Researcher: The target is a glycosyltransferase family 2 protein from Heyndrickxia coagulans, possibly a single domain of it. The binder is a nanobody, and both chains are numbered sequentially.

Target sequence: MKVSVILPVYNVANYLDDCMESLARQTLPAYEIIAVDDGSKDGSRKVLKKWAARLPQLKVIRQKHSGAPGGPRNKGLALATGDYIHFLDPDDYIDHGFYGSSFACIRKHDPRYRRDE

Starting nanobody: QVQLVESGGGLVQAGGSLRLSCAASGNIFSDYEMGWYRQTPGSQRELVATIALSRGKPAGNTNYVDSVKGRFTISGDNAKNTVYLQMSSLKPEDTAVYYCNLLTKIPHTSFNFAYWGQGTQVTVSS

The two are predicted to dock like this:
């Protein structure tokens, strides 16, 4: 199961450590994490740099802040290489078994993997 | 399995028009988003336009990158699982491989399937 996590980052330095720690603790890790920094003015960039040194699957993409269509979500999607896309808000976090439990549910509903009858 | 087939690319003079089509085949969940992305050699793939689609409902919100606003129009035909990109007032900087994308939410999860076409070349000569 190859999950690409797309993490739109804008001025969320105060939440990022919890979010990133929850990704680091997964029993079944994400295939890649694409964090798109949409021109943050706070310490978000520094926090992402710290985590990129710890998580080899973390890719940090920086761009000018844009109110236009195609914001950080679409930038991340354009670069994703996994089979599944998980849009995760950086002010949220997930339990350590999240991707492991989600794989079972995905197989049940994924037409590419419908063989559990 | 979902498959995406792009068509309609080609060579056109600056100021001209082209219409791209992308037909999706296979099992698609009821809510999905389709779009066009483009890539030139040595650059990252970038957004061109997206459209929200729902089975049995009119096409929803559209989004465009600023550089194509007023020149390109994305539209969808839910009955055929097909999207179109009408490109007008084409410029040499629009030259790229154009990729169709389909993003569909997996029921009862926070996840989406993402599908990509093989790409169609658009070349705009000056």

Modeller: Structures and binding effects here are all computed, not measured, and any of them could be mistaken.

Researcher: The first candidate carries Leu103→Tyr, in the nanobody's CDR3. What does the leucine do before the change?

Modeller: It sits against three apolar target residues, Leu77, Ile85 and Phe87. With tyrosine there, the candidate ranks lower than the start, which remains the running best. Tyr103 keeps only the target's Leu77. A likely reason is that a bulkier side chain with a polar hydroxyl suits this greasy patch less well than leucine.

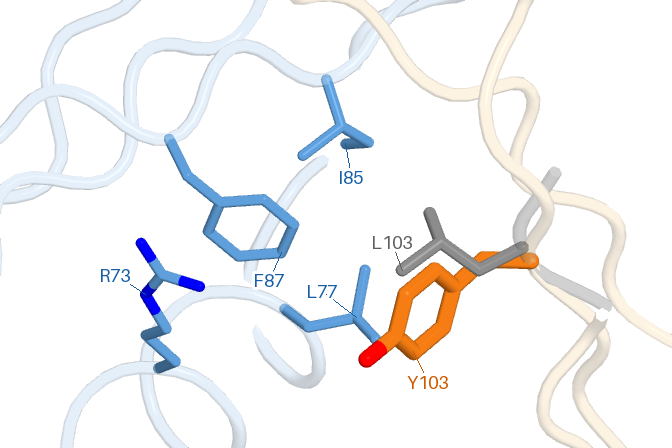
Leu103→Tyr on the nanobody, old side chain gray and new one orange, beside the target's Arg73, Leu77, Ile85 and Phe87 in blue. Each close-up shows one of several predicted models, with close polar atoms joined by dashes; only those that persist from model to model count as bonds in the text.

Researcher: Next comes a pair, Glu33→Thr/Asn112→Arg, one replacement in CDR1 and one in CDR3.

Modeller: Glu33 only grazes the target's Asn74. Asn112 matters through its backbone, which hydrogen-bonds to the backbone of the target's Ile85. The pair leaves the predicted binding about level, so it isn't kept. Thr33 has no lasting contact, while Arg112 preserves the backbone bond and adds contact with the target's Phe87. Perhaps the backbone bond matters more here than either side chain, though a paired test can't separate the two effects.

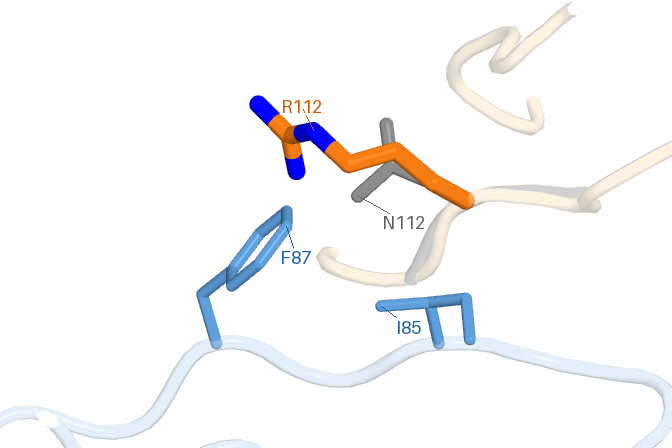
The Asn112→Arg half of the pair, near the target's Ile85 and Phe87.

Researcher: Now Phe111→Thr, again in CDR3 and on the unchanged start.

Modeller: Phe111 has the widest reach of any binder side chain: it meets the target's His86, Phe98, Tyr99, Ser102 and Ile106, between a strand and a helix. Threonine brings a large predicted loss. The model can't place the new residue reliably, so its contacts are unknown. Threonine is probably too small and too polar to replace that apolar surface.

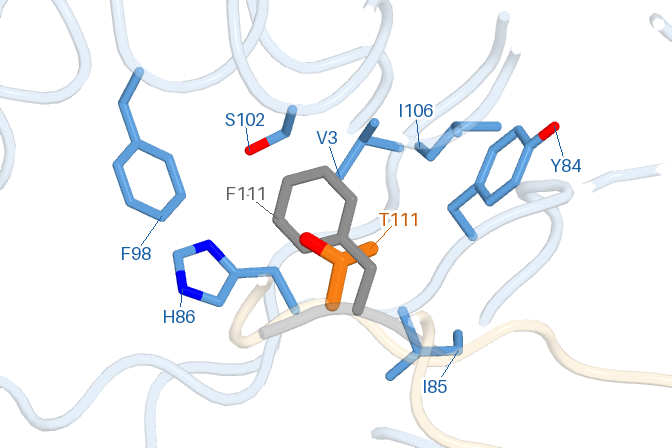
Phe111→Thr, with the target's Val3, Tyr84, Ile85, His86, Phe98, Ser102 and Ile106.

Researcher: Asn112 returns, this time alone, as Asn112→Ile.

Modeller: The starting asparagine still offers its backbone bond to the target's Ile85. The isoleucine candidate is predicted to bind far worse. Oddly, Ile112 retains that bond and gains contact with the target's Phe87, although the binder's Leu103 lets go of the same phenylalanine. Those contacts don't account for so large a drop.

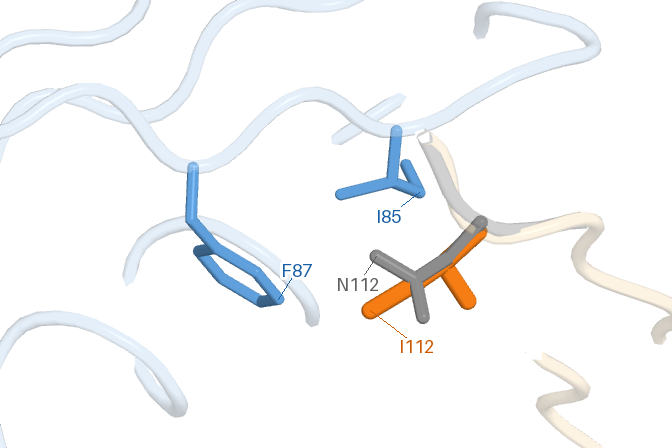
Asn112→Ile, with the target's Ile85 and Phe87.

Researcher: And Asn27→Ser, in CDR1?

Modeller: Asn27 has no steady contact with the target. The candidate ranks about the same as the running best, which doesn't change. Ser27 has no steady contact either, so swapping one small polar residue for another here probably has little to act on.

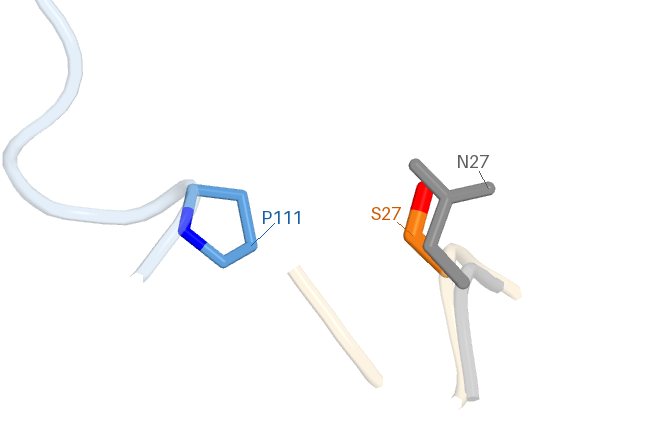
Asn27→Ser, with the target's Pro111 nearby.

Researcher: The next candidate joins two CDR3 replacements, Ile106→Glu/Phe111→Lys.

Modeller: The binder's Ile106 touches the target's Tyr84 and His109, and Phe111 holds the broad contact described earlier. Together the replacements rank far lower. Neither new side chain is placed with confidence. Putting charge where two apolar residues sat is a plausible cause, but the pair doesn't show how much each contributes.

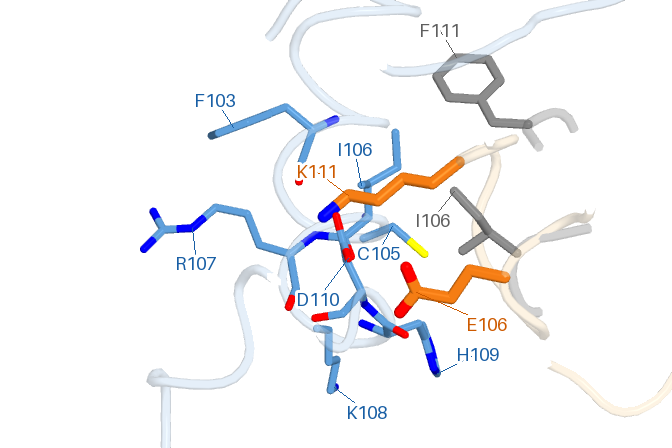
Ile106→Glu and Phe111→Lys laid onto the earlier design's pose, with the target's Phe103, Cys105, Ile106, Arg107, Lys108, His109 and Asp110.

Researcher: Next is Ala114→Glu, near the end of CDR3.

Modeller: Ala114 is small and rests against the target's Ile85. Glutamate produces a large predicted loss, and its position is uncertain. A longer, charged side chain is likely a poor match for a spot beside an isoleucine.

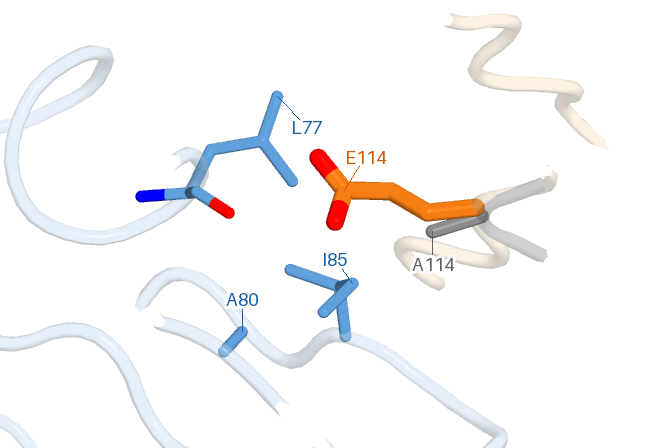
Ala114→Glu laid onto the earlier design's pose, with the target's Leu77, Ala80 and Ile85.

Researcher: The same position then gets Ala114→Thr.

Modeller: The comparison is still with alanine against the target's Ile85. This candidate ranks higher and becomes the running best, so Thr114 is carried forward. It touches Ile85 just as alanine does, and the listed contacts show no clear source for the gain. Threonine is at least modest in size and uncharged, which may be why it fits where glutamate doesn't.

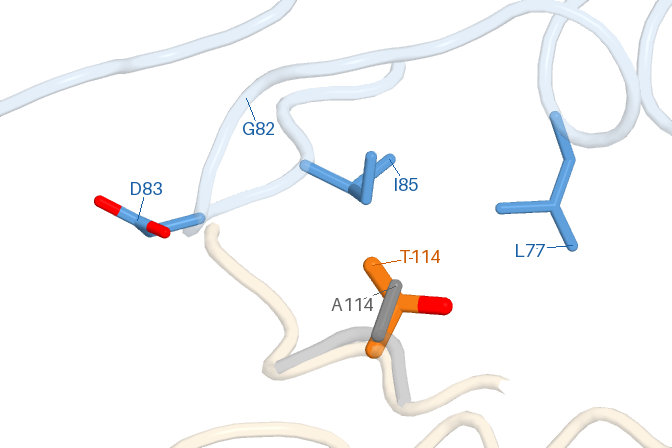
Ala114→Thr, with the target's Leu77, Gly82, Asp83 and Ile85.

Researcher: With Thr114 in place, what about Phe111→Arg?

Modeller: In this background Phe111 also reaches the target's Val3, along with His86, Phe98, Tyr99, Ser102 and Ile106. Arginine is predicted to bind much worse, and the model gives it no dependable position. It is long enough to reach, so the likelier problem is its charge in a largely apolar site.

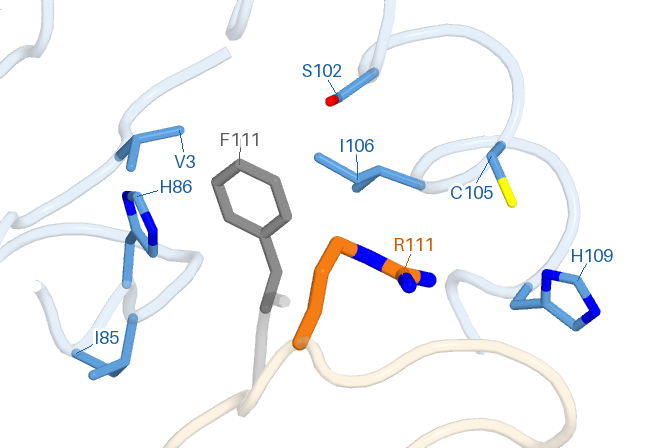
Phe111→Arg laid onto the earlier design's pose, with the target's Val3, Ile85, His86, Ser102, Cys105, Ile106 and His109.

Researcher: Then Phe111→Leu, at the same place.

Modeller: The phenylalanine's contacts are those just listed. Here the predicted gain is large, and Leu111 joins Thr114 in the running best. Leucine keeps the target's Val3, His86, Tyr99 and Ser102. Neighbouring binder residues shift too: Ser110 picks up the target's Phe98, and Asn112's side chain now hydrogen-bonds to the backbone of Ile85, while Ile106 and Pro107 give up His109. Leucine may succeed because it stays apolar while taking up less room than phenylalanine.

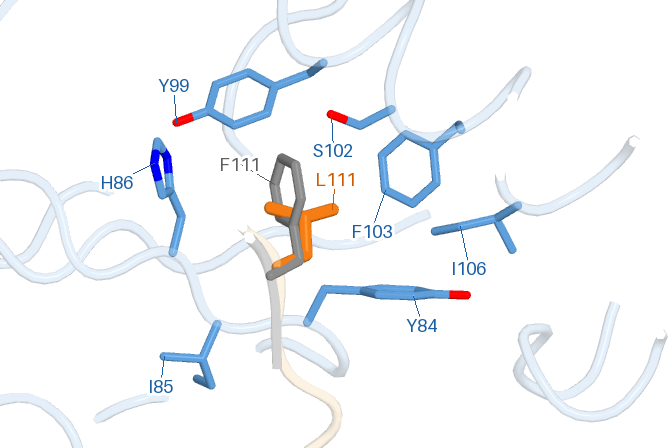
Phe111→Leu, with the target's Tyr84, Ile85, His86, Tyr99, Ser102, Phe103 and Ile106.

Researcher: Asn112 now has a side-chain bond as well. The replacement is Asn112→Tyr.

Modeller: Asn112 has that bond, the backbone-to-backbone bond with the target's Ile85, and contact with Phe87. Tyrosine makes little difference to the predicted ranking, and asparagine stays. Tyr112 gives up the side-chain bond but keeps the backbone bond and the Phe87 contact. What it retains may be enough to offset what it loses.

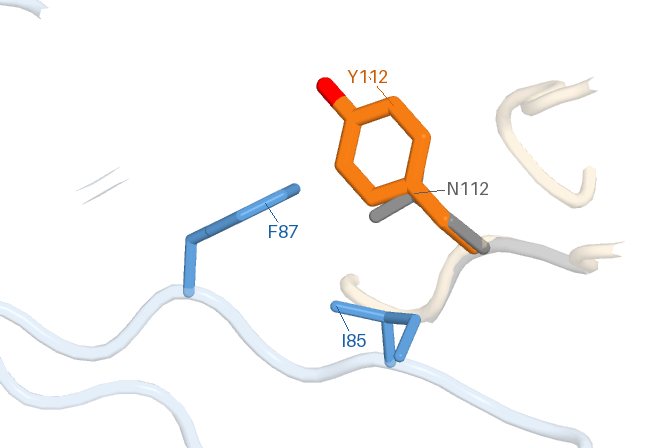
Asn112→Tyr, with the target's Ile85 and Phe87.

Researcher: Thr114→Tyr follows, on the newly gained threonine.

Modeller: Thr114 now touches the target's Asp83 and Ile85, and its backbone hydrogen-bonds to the backbone of Asp83 and to Arg115. The tyrosine candidate ranks lower. Tyr114 does find new partners, touching the target's Leu77, Ala80, Gly82 and Ile85, with side-chain hydrogen bonds to the backbone of Ala80 and Gly82. The bonds to Asp83 and Arg115 disappear, however, as does one from the binder's Arg45 to the backbone of the target's Ala78. The larger side chain probably costs more in displaced contacts than it earns.

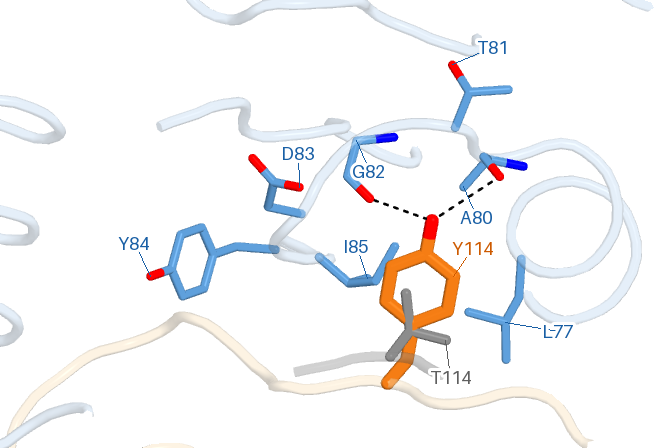
Thr114→Tyr, with the target's Leu77, Ala80, Thr81, Gly82, Asp83, Tyr84 and Ile85.

Researcher: Next, Pro107→Val in CDR3.

Modeller: Pro107 rests on the target's Tyr113. The replacement has almost no predicted effect, and proline is retained. Val107 meets Tyr113 only lightly, which suggests that this contact contributes little.

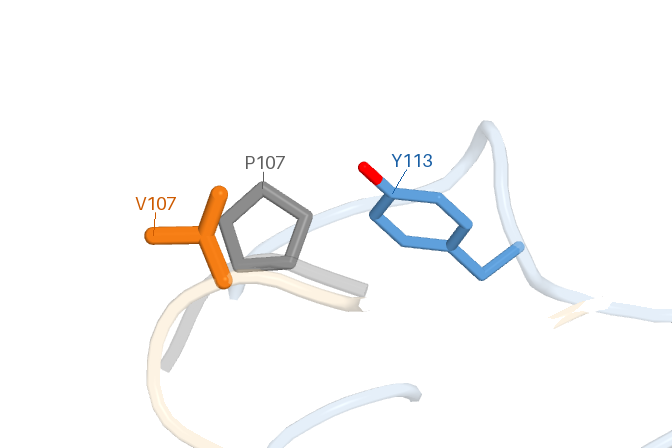
Pro107→Val, with the target's Tyr113.

Researcher: Beside it, Ile106→Phe.

Modeller: The binder's Ile106 touches the target's Tyr84 and the target's own Ile106. Phenylalanine is predicted to bind worse, even though it touches more residues: the target's Cys105, Ile106, His109 and Asp110. The binder's Thr109 also gains Ser102. What goes missing is Tyr84. The bulkier ring may be pushed away from the spot isoleucine fills, and the extra contacts don't make up for it.

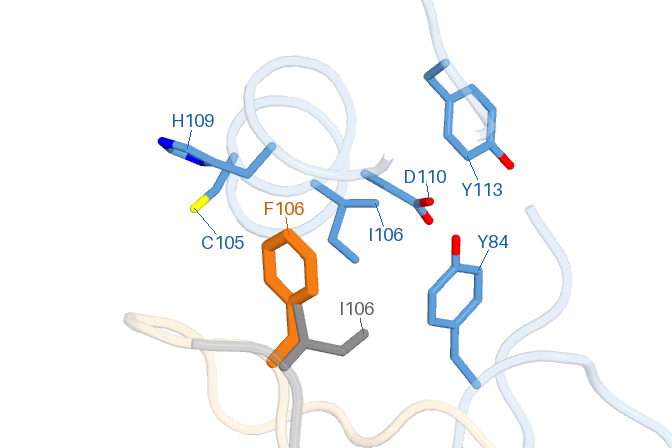
Ile106→Phe, with the target's Tyr84, Cys105, Ile106, His109, Asp110 and Tyr113.

Researcher: Another pair, Phe29→Thr/Pro107→Arg, spans CDR1 and CDR3.

Modeller: Both original residues touch the target's Tyr113. The candidate ranks level with the running best, which carries on unchanged. Neither Thr29 nor Arg107 keeps a steady contact, so these two touches on Tyr113 seem to add little, at least when removed together.

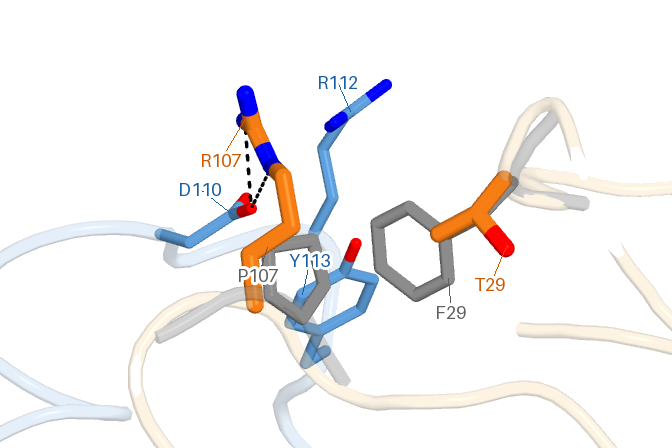
Phe29→Thr and Pro107→Arg, with the target's Asp110, Arg112 and Tyr113.

Researcher: Two arginines come next, Asn101→Arg/Phe113→Arg, both in CDR3.

Modeller: Asn101 just brushes the target's Leu77, while Phe113 touches Tyr84, Tyr113 and Arg115. The pair is predicted to bind better, and both arginines are carried forward. Arg101 hydrogen-bonds to the backbone of Leu77 and rests against it. Arg113 bonds to the backbone of Asp83 and Tyr113 while still touching Tyr84 and Tyr113. The binder's Thr104 gains Tyr113, but Glu33 loses a salt bridge with the target's Arg73, and Trp116 loses Ala78. The new hydrogen bonds probably help, though nothing here divides the credit between the arginines.

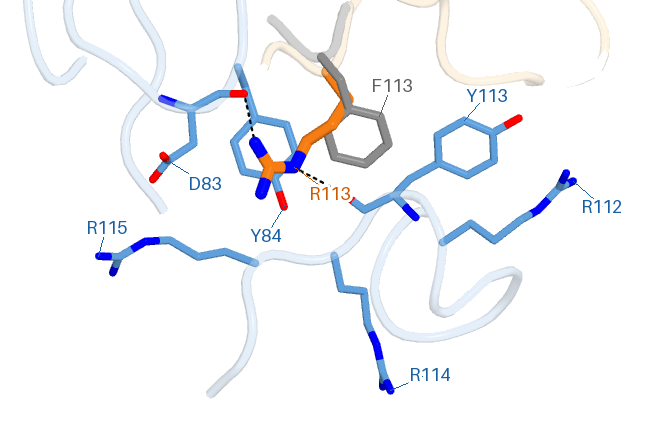
The Phe113→Arg half of the pair, with the target's Asp83, Tyr84, Arg112, Tyr113, Arg114 and Arg115.

Researcher: Position 103 comes up again, with Leu103→Glu.

Modeller: Leu103 is in contact with the target's Leu77 and Ile85. Glutamate causes a large predicted loss. It makes only light contact with Leu77, Ile85 and Phe87, and the binder's Phe29, Thr104 and Ile106 all come away from the target's Tyr113. A charged side chain facing apolar residues is the simplest explanation.

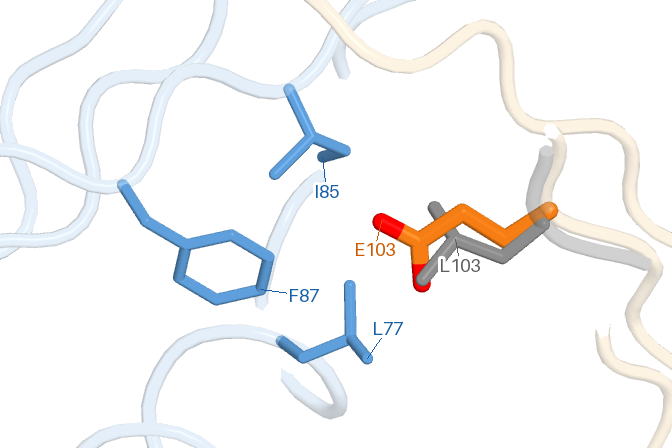
Leu103→Glu, with the target's Leu77, Ile85 and Phe87.

Researcher: Which design stands at the end?

Modeller: The one with Asn101→Arg, Phe111→Leu, Phe113→Arg and Ala114→Thr. It ranks far higher than the start, and its interface is modelled with confidence.

Final nanobody: QVQLVESGGGLVQAGGSLRLSCAASGNIFSDYEMGWYRQTPGSQRELVATIALSRGKPAGNTNYVDSVKGRFTISGDNAKNTVYLQMSSLKPEDTAVYYCRLLTKIPHTSLNRTYWGQGTQVTVSS

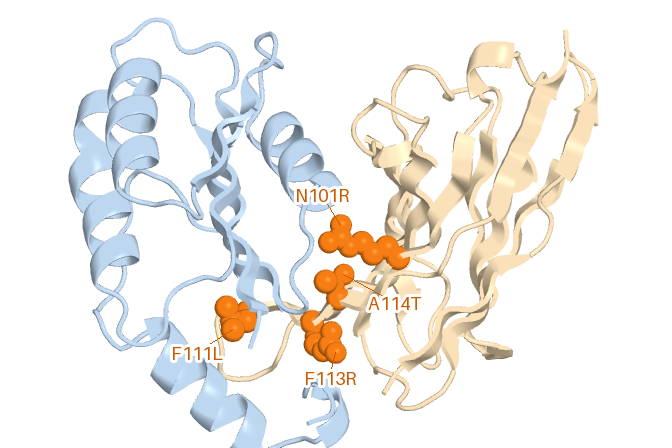
The whole final complex, target pale blue and nanobody pale orange, with the side chains that differ from the start as orange spheres.

Researcher: So what does this target want from a binder?

Modeller: The predictions favor a CDR3 with an apolar core. Position 111 faces the target's His86, Tyr99 and Ser102, and it calls for a medium-sized apolar side chain: leucine ranks above phenylalanine, while threonine and arginine each fall far behind. Position 103, against Leu77 and Ile85, also favors leucine over tyrosine and especially over glutamate. At 106, isoleucine is preferred to phenylalanine; glutamate was tried only alongside a change at 111, so its own effect is unknown.

Position 114, by Asp83 and Ile85, favors threonine. Alanine and tyrosine rank lower, and glutamate does badly. Position 112 supplies a backbone bond to Ile85. Its side chain can apparently be asparagine or tyrosine, and arginine was tolerated in a pair, but isoleucine is best avoided, for reasons the contacts don't reveal.

Around that core, arginines at 101 and 113 can reach backbone on the target, at Leu77, Asp83 and Tyr113. They are favored as a pair, with their separate worth unsettled. Charge therefore looks useful at these two positions and harmful at 103, 111 and 114. Positions 27 and 107 appear forgiving, and perhaps 29 too. The framework contacts made by Tyr37, Gln44, Arg45 and Leu47 were never varied, so their importance remains open.